# Side-chain swaps in a minibinder against a HigA antitoxin

The target was a HigA family addiction module antitoxin from an uncultured Roseobacter species. The site examined was a mostly helical surface bordered by loops.

Target sequence: MIALANPRHPREILSVEFIDKMKLTSKSVADSVFLAEDDIESIIAGTIDFTADLALRLSAFFGTTPDFWTALQQSYDLSLVRGNDRLQAKLGRIVPTMAIDIQRSTPY

Starting design, a 67-residue minibinder: SRLQELVERVRREPSPENKEALAQELVSFGGPAGAVRTIIENNQAQYGPLFTEEEAEEILRRVREAQ

Modelled complex:
């Protein structure tokens, strides 16, 4: 049951698998990682992405690697692009540089 | 990233060695099993199957034991 499930937003993971599971609050997490409570709430609400700075703070507090948080955000961002049919149609029309045999040059 | 590189290796050549390298990276993350499951599910939604159900559940068991 793991194959091709709907992607989960990173805010749900932070909220459900960390904050709620450990019986913490947005305020206590924010205080612990030297952020404003509104910053944590904005991350949970999904209005800002996980940055490298955030990943380092959360990793230090929760004991994960920073790569965990960035991998989580990156996989979600890519899943949104996959569902964008207009973009996918445009991507299908891009000619890869390896398929271009003619290098721009001046014949002499 | 290291995770994307390992995912791509499994996608192209789903050998036991490539799957184990990806599994070790997932276990090394230090996150709870539910979060690691989400990473697996998101990558499989994006790139197609990487693990069988049995393989994925074994990875999650290893994550829980590492906690």
């Amino acid at each position: 049951m793991i194959a091709l499930a709907n992607p989960r937003h990173p805010r749900e993971i932070l909220s459900v698998e960390f904050i709620d599971k450990m019986k913490l609050t947005s305020k206590s997490v924010a205080d612990s990682v030297f952020l404003a409570e509104d910053d944590i709430e904005s991350i949970i609400a999904g209005t800002i992405d996980f940055t490298a700075d955030l990943a380092l703070r959360l990793s230090a507090f929760f004991g994960t690697t920073p790569d965990f948080w960035t991998a989580l955000q990156q996989s979600y961002d890519l899943s949104l692009v996959r569902g964008n049919d207009r973009l996918q149609a445009k991507l299908g029309r891009i000619v890869p540089t390896m398929a271009i045999d003619i290098q721009r040059s001046t014949p002499y | 990233s290291r995770l994307q590189e390992l995912v791509e290796r499994v996608r192209r050549e789903p050998s036991p060695e490539n799957k184990e390298a990806l599994a070790q990276e997932l276990v090394s993350f230090g996150g709870p099993a539910g979060a690691v499951r989400t990473i697996i599910e998101n990558n499989q939604a994006q790139y197609g199957p990487l693990f069988t159900e049995e393989e994925a559940e074994e990875i999650l068991r290893r994550v829980r034991e590492a906690q």

The site included the target's helical stretch from Asp67 to Arg82, a second helical patch at Ile13, Glu17 and Phe18, and loops at Arg8 to Pro10 and Gly63 to Thr65. Every structure was computed, and every verdict on binding was a prediction drawn from the modelled interface, not a measurement. A script chose the swaps in the binder, and each candidate was built from the running best and compared with it.

Candidate 1 changed serine 28 to valine in the binder's second helix and isoleucine 39 to phenylalanine in its third. Neither old residue had assignable contacts, because the starting design could not be placed reliably on the target. The pair was computed to be unfavorable. The candidate also lacked a dependable placement, so contacts offered no explanation, and the start remained the running best.

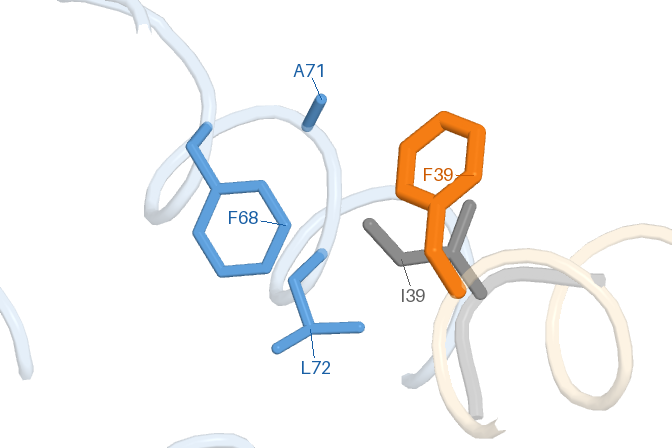
Isoleucine 39 to phenylalanine is shown near Phe68, Ala71 and Leu72, with the old side chain gray, the new one orange and target residues blue. Throughout, dashed lines are the polar contacts of just the one model drawn; the discussion ignores those that don't recur across predictions.

Candidate 2 changed glutamate 25 to tyrosine in the second helix and threonine 38 to tyrosine in the third, again with no known prior contacts. The modelled interface improved, and both swaps were carried forward. Binder Tyr25 lay against target Asp67 and hydrogen-bonded to it. Binder Tyr38 rested on target Pro7, Arg8, Leu72 and Tyr76, with a hydrogen bond to the Arg8 backbone. Tyrosine's broad ring and hydroxyl probably suited these partly polar surfaces, although neither swap could be credited alone.

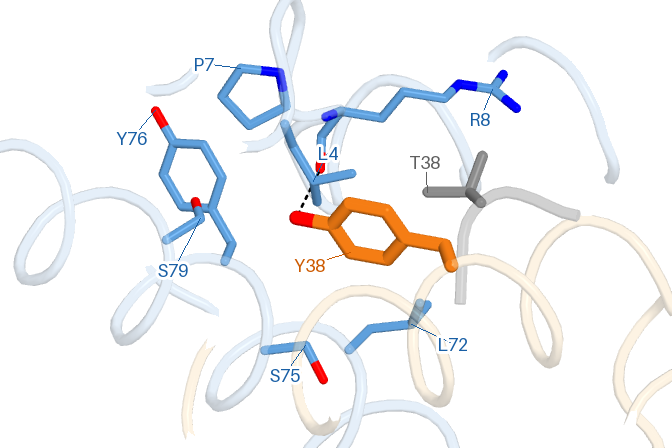
Threonine 38 to tyrosine is shown among target Pro7, Arg8, Leu72 and Tyr76.

Candidate 3 changed phenylalanine 29 to isoleucine and glycine 30 to lysine. Phe29, ending the binder's second helix, had contacted target Asp67, Phe68 and Ala71 and shared a backbone hydrogen bond with Thr65. Gly30, in the following loop, had grazed target Gly63 and Thr64. By the model, the candidate was far less likely to bind, and it was dropped. No reliable placement remained; loss of the aromatic ring may have contributed.

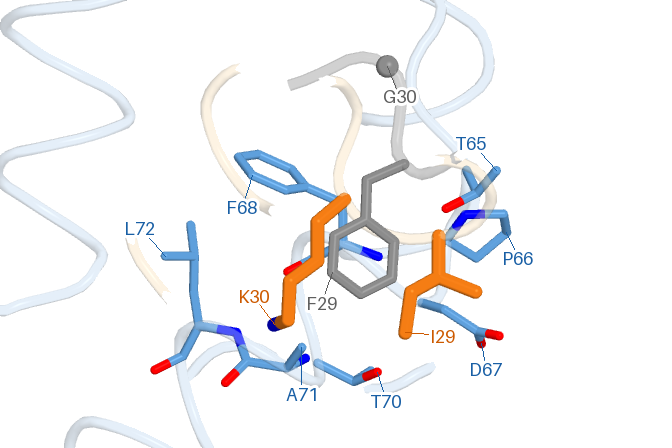
Phenylalanine 29 to isoleucine and glycine 30 to lysine are overlaid on the earlier design's pose, beside target Thr65, Asp67, Phe68 and Ala71.

Candidate 4 changed leucine 3 to tyrosine and glycine 30 to methionine. Leu3, in the binder's first helix, had sat against target Ala71, while Gly30 had skimmed target Gly63 and Thr64. The modelled interface deteriorated sharply, and both swaps were discarded. The binder no longer had a trustworthy position. Crowding by tyrosine near Ala71 was possible, but the two effects could not be separated.

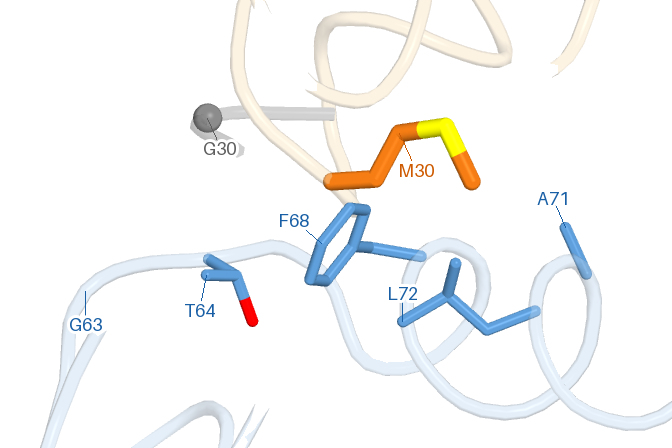
Glycine 30 to methionine is shown with target Gly63, Thr64 and Phe68.

Candidate 5 changed tyrosine 47 to lysine in the third helix, where the ring had lightly touched target Leu78. The swap was predicted to destabilize the complex and was not kept. Lys47 found no lasting partner. Binder Gln4 and Ile39 gained contact with target Leu78 and Phe68, respectively, but binder Pro32 lost its packing against target Glu17 and Phe68. This suggested a costly shift in how the binder sat.

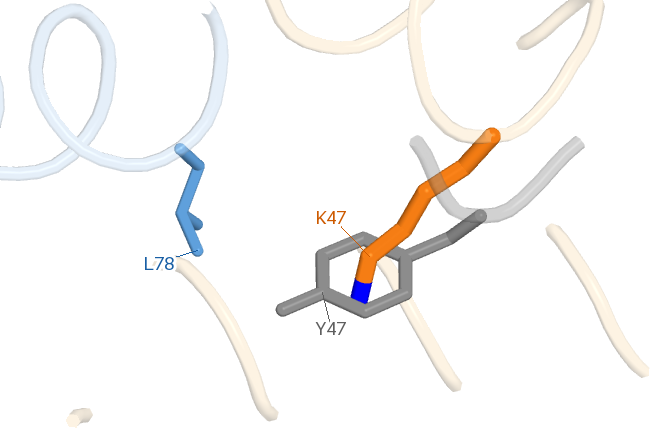
Tyrosine 47 to lysine is shown beside target Leu78.

Candidate 6 changed asparagine 42 to glutamine in the third helix. Asn42 had contacted target Ser75 and hydrogen-bonded to Arg82. The swap was computed to be favorable and entered the running best. Gln42 preserved those interactions and also reached target Ser79, while binder Tyr38 lost contact with target Pro7. The extra methylene probably let the same amide cover more of this polar patch.

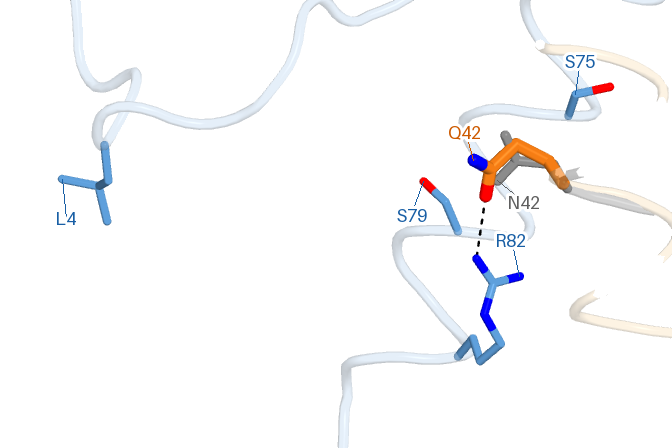
Asparagine 42 to glutamine is shown with target Ser75, Ser79 and Arg82.

Candidate 7 changed isoleucine 39 to leucine, where the third helix had met target Ala71 and Leu72. A large destabilization was predicted, so isoleucine stayed. Leu39 touched the same partners, yet packing was lost between binder Tyr25, Ala35 and Tyr38 and target Asp67, Ile13 and Tyr76, respectively. Moving the side chain's branch point apparently disturbed the fit across the interface.

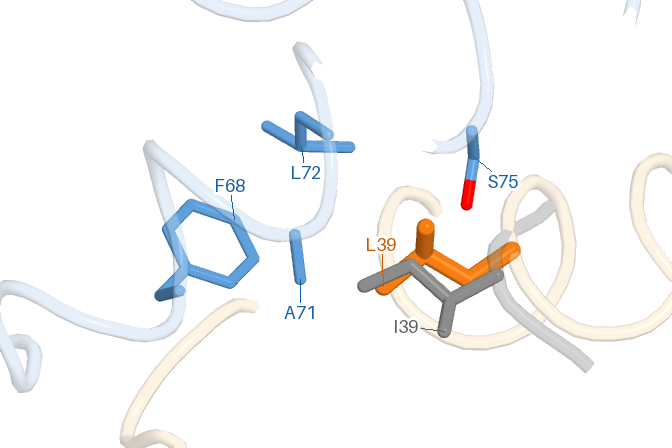
Isoleucine 39 to leucine is shown against target Phe68, Ala71, Leu72 and Ser75.

Candidate 8 changed phenylalanine 29 to leucine and glycine 31 to proline. Phe29 had engaged target Thr65, Asp67, Phe68 and Ala71, and the loop residue Gly31 had brushed target Thr64 and Phe68. The pair was computed to be strongly unfavorable and was rejected. The model could not settle on a bound arrangement. Proline may have forbidden a loop shape open to glycine, although it was not tested alone.

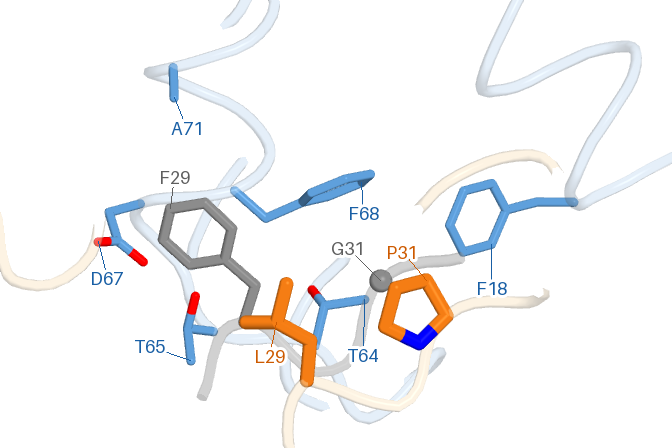
Phenylalanine 29 to leucine and glycine 31 to proline are shown near target Thr64, Thr65, Asp67 and Phe68.

Candidate 9 changed glycine 30 to alanine, at the loop position bordering target Gly63 and Thr64. The modelled interface was essentially unchanged, and the running best stood. Ala30 made the same faint contacts, so its methyl group seemed to meet neither an obstacle nor a useful surface.

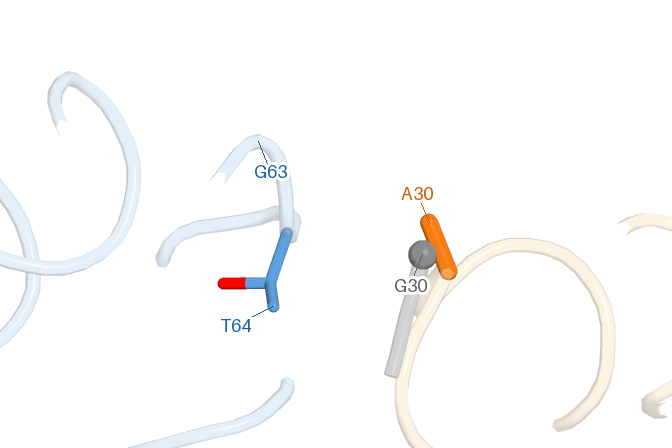
Glycine 30 to alanine is shown beside target Gly63 and Thr64.

Candidate 10 changed alanine 35 to phenylalanine in the third helix, where the methyl had nestled against target Ile13 and Phe68. Predicted binding became far less likely, and the swap was dropped. No credible placement survived, probably because the ring was too large for this close approach to the target.

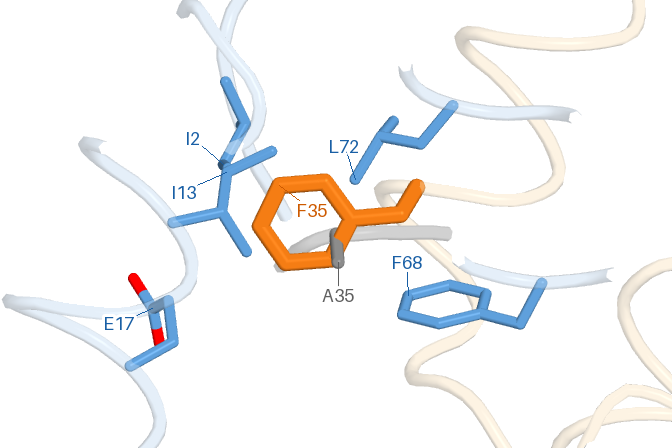
Alanine 35 to phenylalanine is shown among target Ile13, Glu17, Phe68 and Leu72.

Candidate 11 changed serine 1 to glutamine at the binder's amino terminus, which had hydrogen-bonded to target Gln74. The swap was computed to be roughly neutral and was not adopted. Gln1 only grazed Gln74, suggesting that the terminal hydrogen bond contributed little.

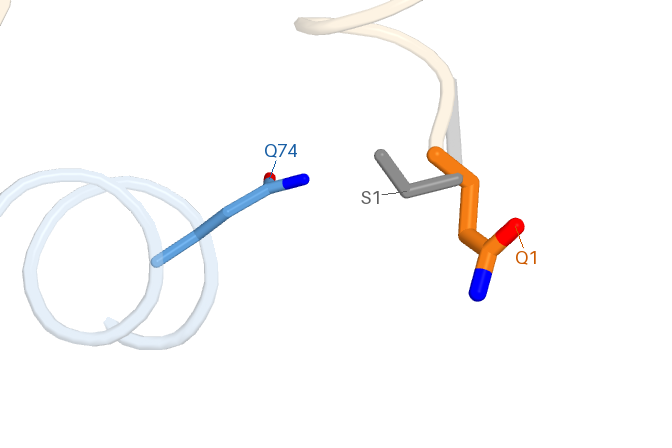
Serine 1 to glutamine is shown next to target Gln74.

Candidate 12 changed proline 32 to methionine in the loop before the third helix. Pro32 had fitted against target Glu17, Phe18 and Phe68. The modelled interface deteriorated greatly, and proline was retained. Met32 kept target Phe18 and reached Lys21 but gave up Glu17 and Phe68. The compact proline ring probably both filled this patch and steadied the loop.

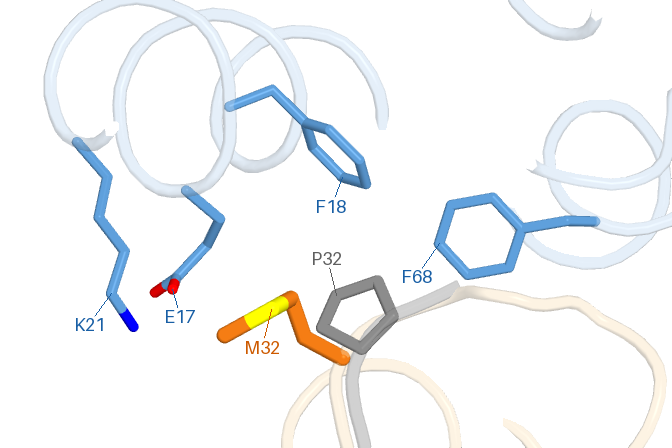
Proline 32 to methionine is shown with target Glu17, Phe18, Lys21 and Phe68.

Candidate 13 changed glycine 30 to lysine and tyrosine 38 to phenylalanine. In the running best, Gly30 had skimmed target Gly63 and Thr64, and Tyr38 had covered target Leu72, Ser75 and Tyr76. By the model, binding was about as likely as before, and neither swap was kept. Lys30 stayed peripheral, while Phe38 held the old contacts and added target Pro7 and Arg8. Unless the effects cancelled, lysine was tolerated and the ring at position 38 mattered more than its hydroxyl.

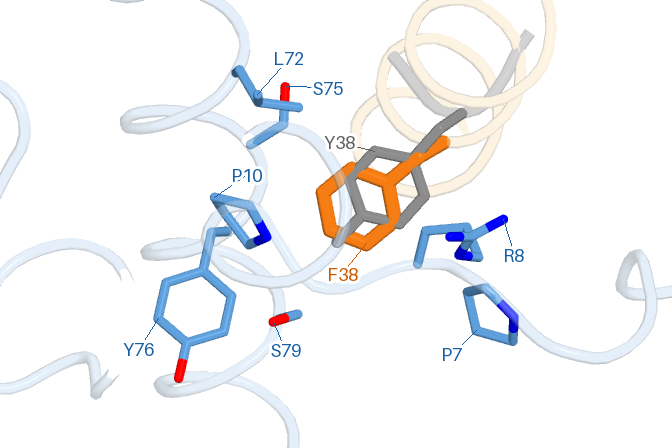
Tyrosine 38 to phenylalanine is shown among target Pro7, Arg8, Leu72, Ser75 and Tyr76.

Candidate 14 changed phenylalanine 29 to isoleucine alone, removing the ring that had spanned target Asp67, Phe68 and Ala71. The swap was predicted to destabilize the complex and was set aside. Ile29 kept the backbone hydrogen bond with target Thr65 and added another, but packed only against Phe68. Reduced coverage was the likely cost. This result did not fully explain the larger decline in candidate 3, which also carried Lys30 and had a different parent.

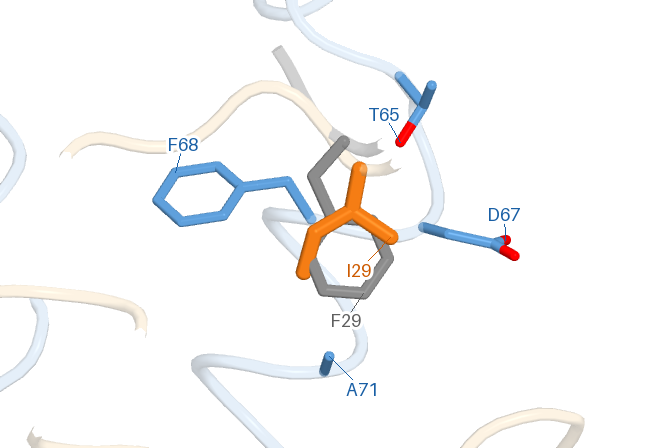
Phenylalanine 29 to isoleucine is shown with target Thr65, Asp67, Phe68 and Ala71.

Candidate 15 changed phenylalanine 29 to methionine, replacing the same ring over target Asp67, Phe68 and Ala71. The modelled interface deteriorated, leaving the running best in place. Met29 hydrogen-bonded to target Thr65 and packed only against Phe68, and binder Tyr25 lost its hydrogen bond to target Asp67. A flexible chain apparently could not reproduce the ring's coverage.

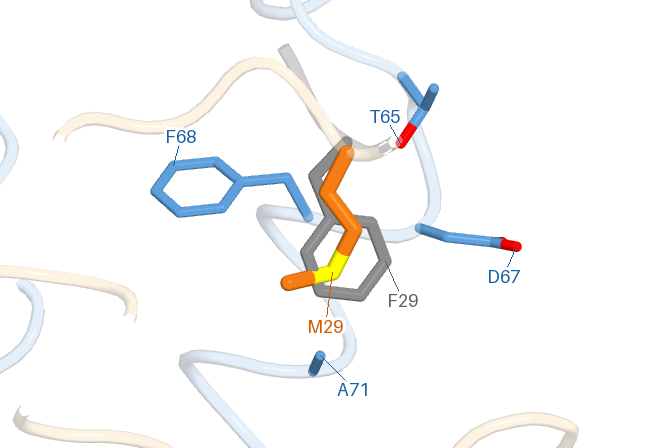
Phenylalanine 29 to methionine is shown near target Thr65, Asp67, Phe68 and Ala71.

Candidate 16 changed isoleucine 39 to threonine, at the contact with target Ala71 and Leu72. The swap was computed to be highly unfavorable and was discarded. The binder could no longer be positioned with confidence. Threonine branches like isoleucine, but was probably too small and polar for this nonpolar surface.

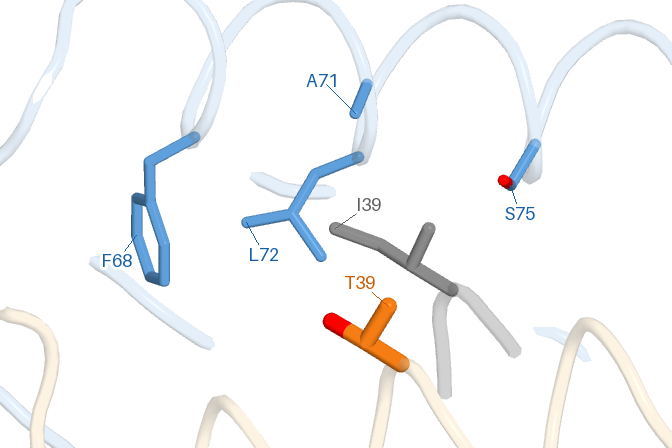
Isoleucine 39 to threonine is shown against target Phe68, Ala71, Leu72 and Ser75.

Candidate 17 changed alanine 35 to glycine, deleting the methyl that had met target Ile13 and Phe68. The swap was predicted to stabilize the complex and was carried forward. Gly35 made only light contact with target Ile13, Phe68 and Leu72, which did not itself explain the gain. Glycine usually costs helix stability, but here it may have relieved crowding, consistent with the result for phenylalanine.

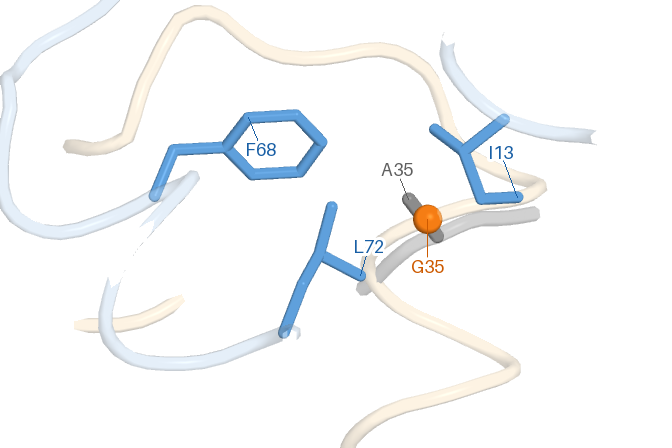
Alanine 35 to glycine is shown beside target Ile13, Phe68 and Leu72.

Candidate 18 changed glutamine 4 to valine and isoleucine 39 to proline. Gln4, in the first helix, had hydrogen-bonded to target Gln74, and Ile39 had rested on target Ala71 and Leu72. The model rated binding far less likely, and both swaps were rejected. No dependable complex emerged. Proline plausibly distorted the third helix at a sensitive position, though valine's share was unknown.

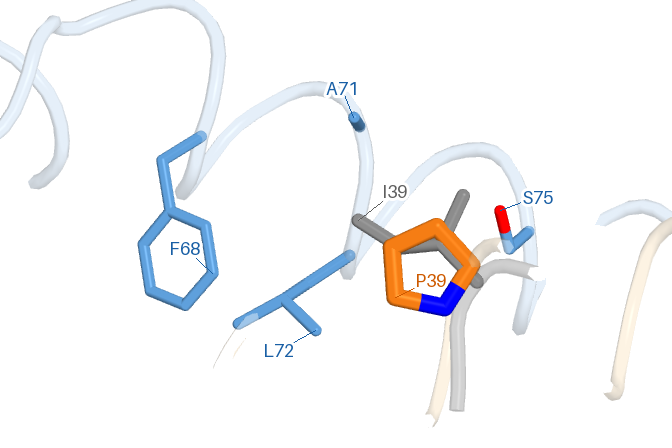
Isoleucine 39 to proline is overlaid on the earlier design's pose, near target Phe68, Ala71, Leu72 and Ser75.

Candidate 19 changed phenylalanine 29 to leucine alone, where the old residue had engaged target Thr65, Asp67, Phe68 and Ala71. The modelled interface held about level, and phenylalanine stayed. Leu29 hydrogen-bonded to target Thr65 and contacted both Asp67 and Phe68, although binder Tyr25 lost its packing against Asp67. Reaching Asp67 may have distinguished leucine from isoleucine and methionine, but the parent designs differed. With the same caveat, the result implicated binder Pro31 in the decline of candidate 8.

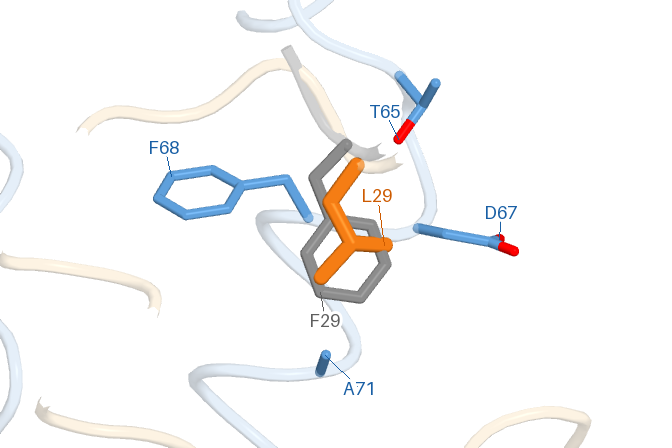
Phenylalanine 29 to leucine is shown with target Thr65, Asp67, Phe68 and Ala71.

The overall best was candidate 17, which differed from the start at binder Tyr25, Gly35, Tyr38 and Gln42. Its interface was modelled with confidence, and it was predicted to be far more likely to bind than the starting design.

Final sequence: SRLQELVERVRREPSPENKEALAQYLVSFGGPAGGVRYIIEQNQAQYGPLFTEEEAEEILRRVREAQ

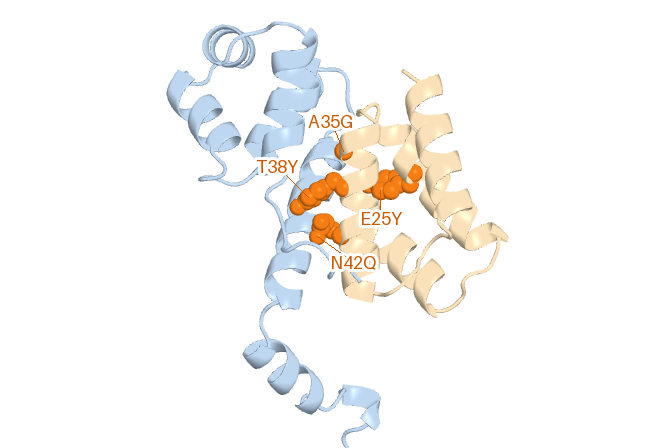
The whole final complex is shown with the target pale blue, the binder pale orange and the side chains that differ from the start as orange spheres.

Taken together, the predictions favored a closely fitted nonpolar center over target Phe68, Ala71 and Leu72. Binder position 39 called for isoleucine, with even leucine computed to be much poorer. Position 29 suited phenylalanine or leucine, reaching target Asp67 and Phe68 while its backbone bonded to Thr65. Proline was preferred at position 32, and minimal bulk, ideally glycine, at position 35.

Around that center, the model favored the jointly introduced Tyr25 and Tyr38, the former against target Asp67 and the latter laying an aromatic ring across target Arg8, Leu72 and Tyr76. It also preferred glutamine at position 42, beside target Ser75. In the final complex, Gln42 no longer reached target Ser79 or Arg82, and binder Ala45 contacted Arg82. Binder Glu41 formed a salt bridge with target Arg8, binder Asn43 hydrogen-bonded to target Ser75, and binder Tyr47 lay on target Leu78.

Binder positions 1 and 30 tolerated some change without predicted benefit. The predictions argued against bulk at 35, replacement of isoleucine at 39, isoleucine or methionine at 29, methionine at 32, lysine at 47 and, less certainly, proline at 31.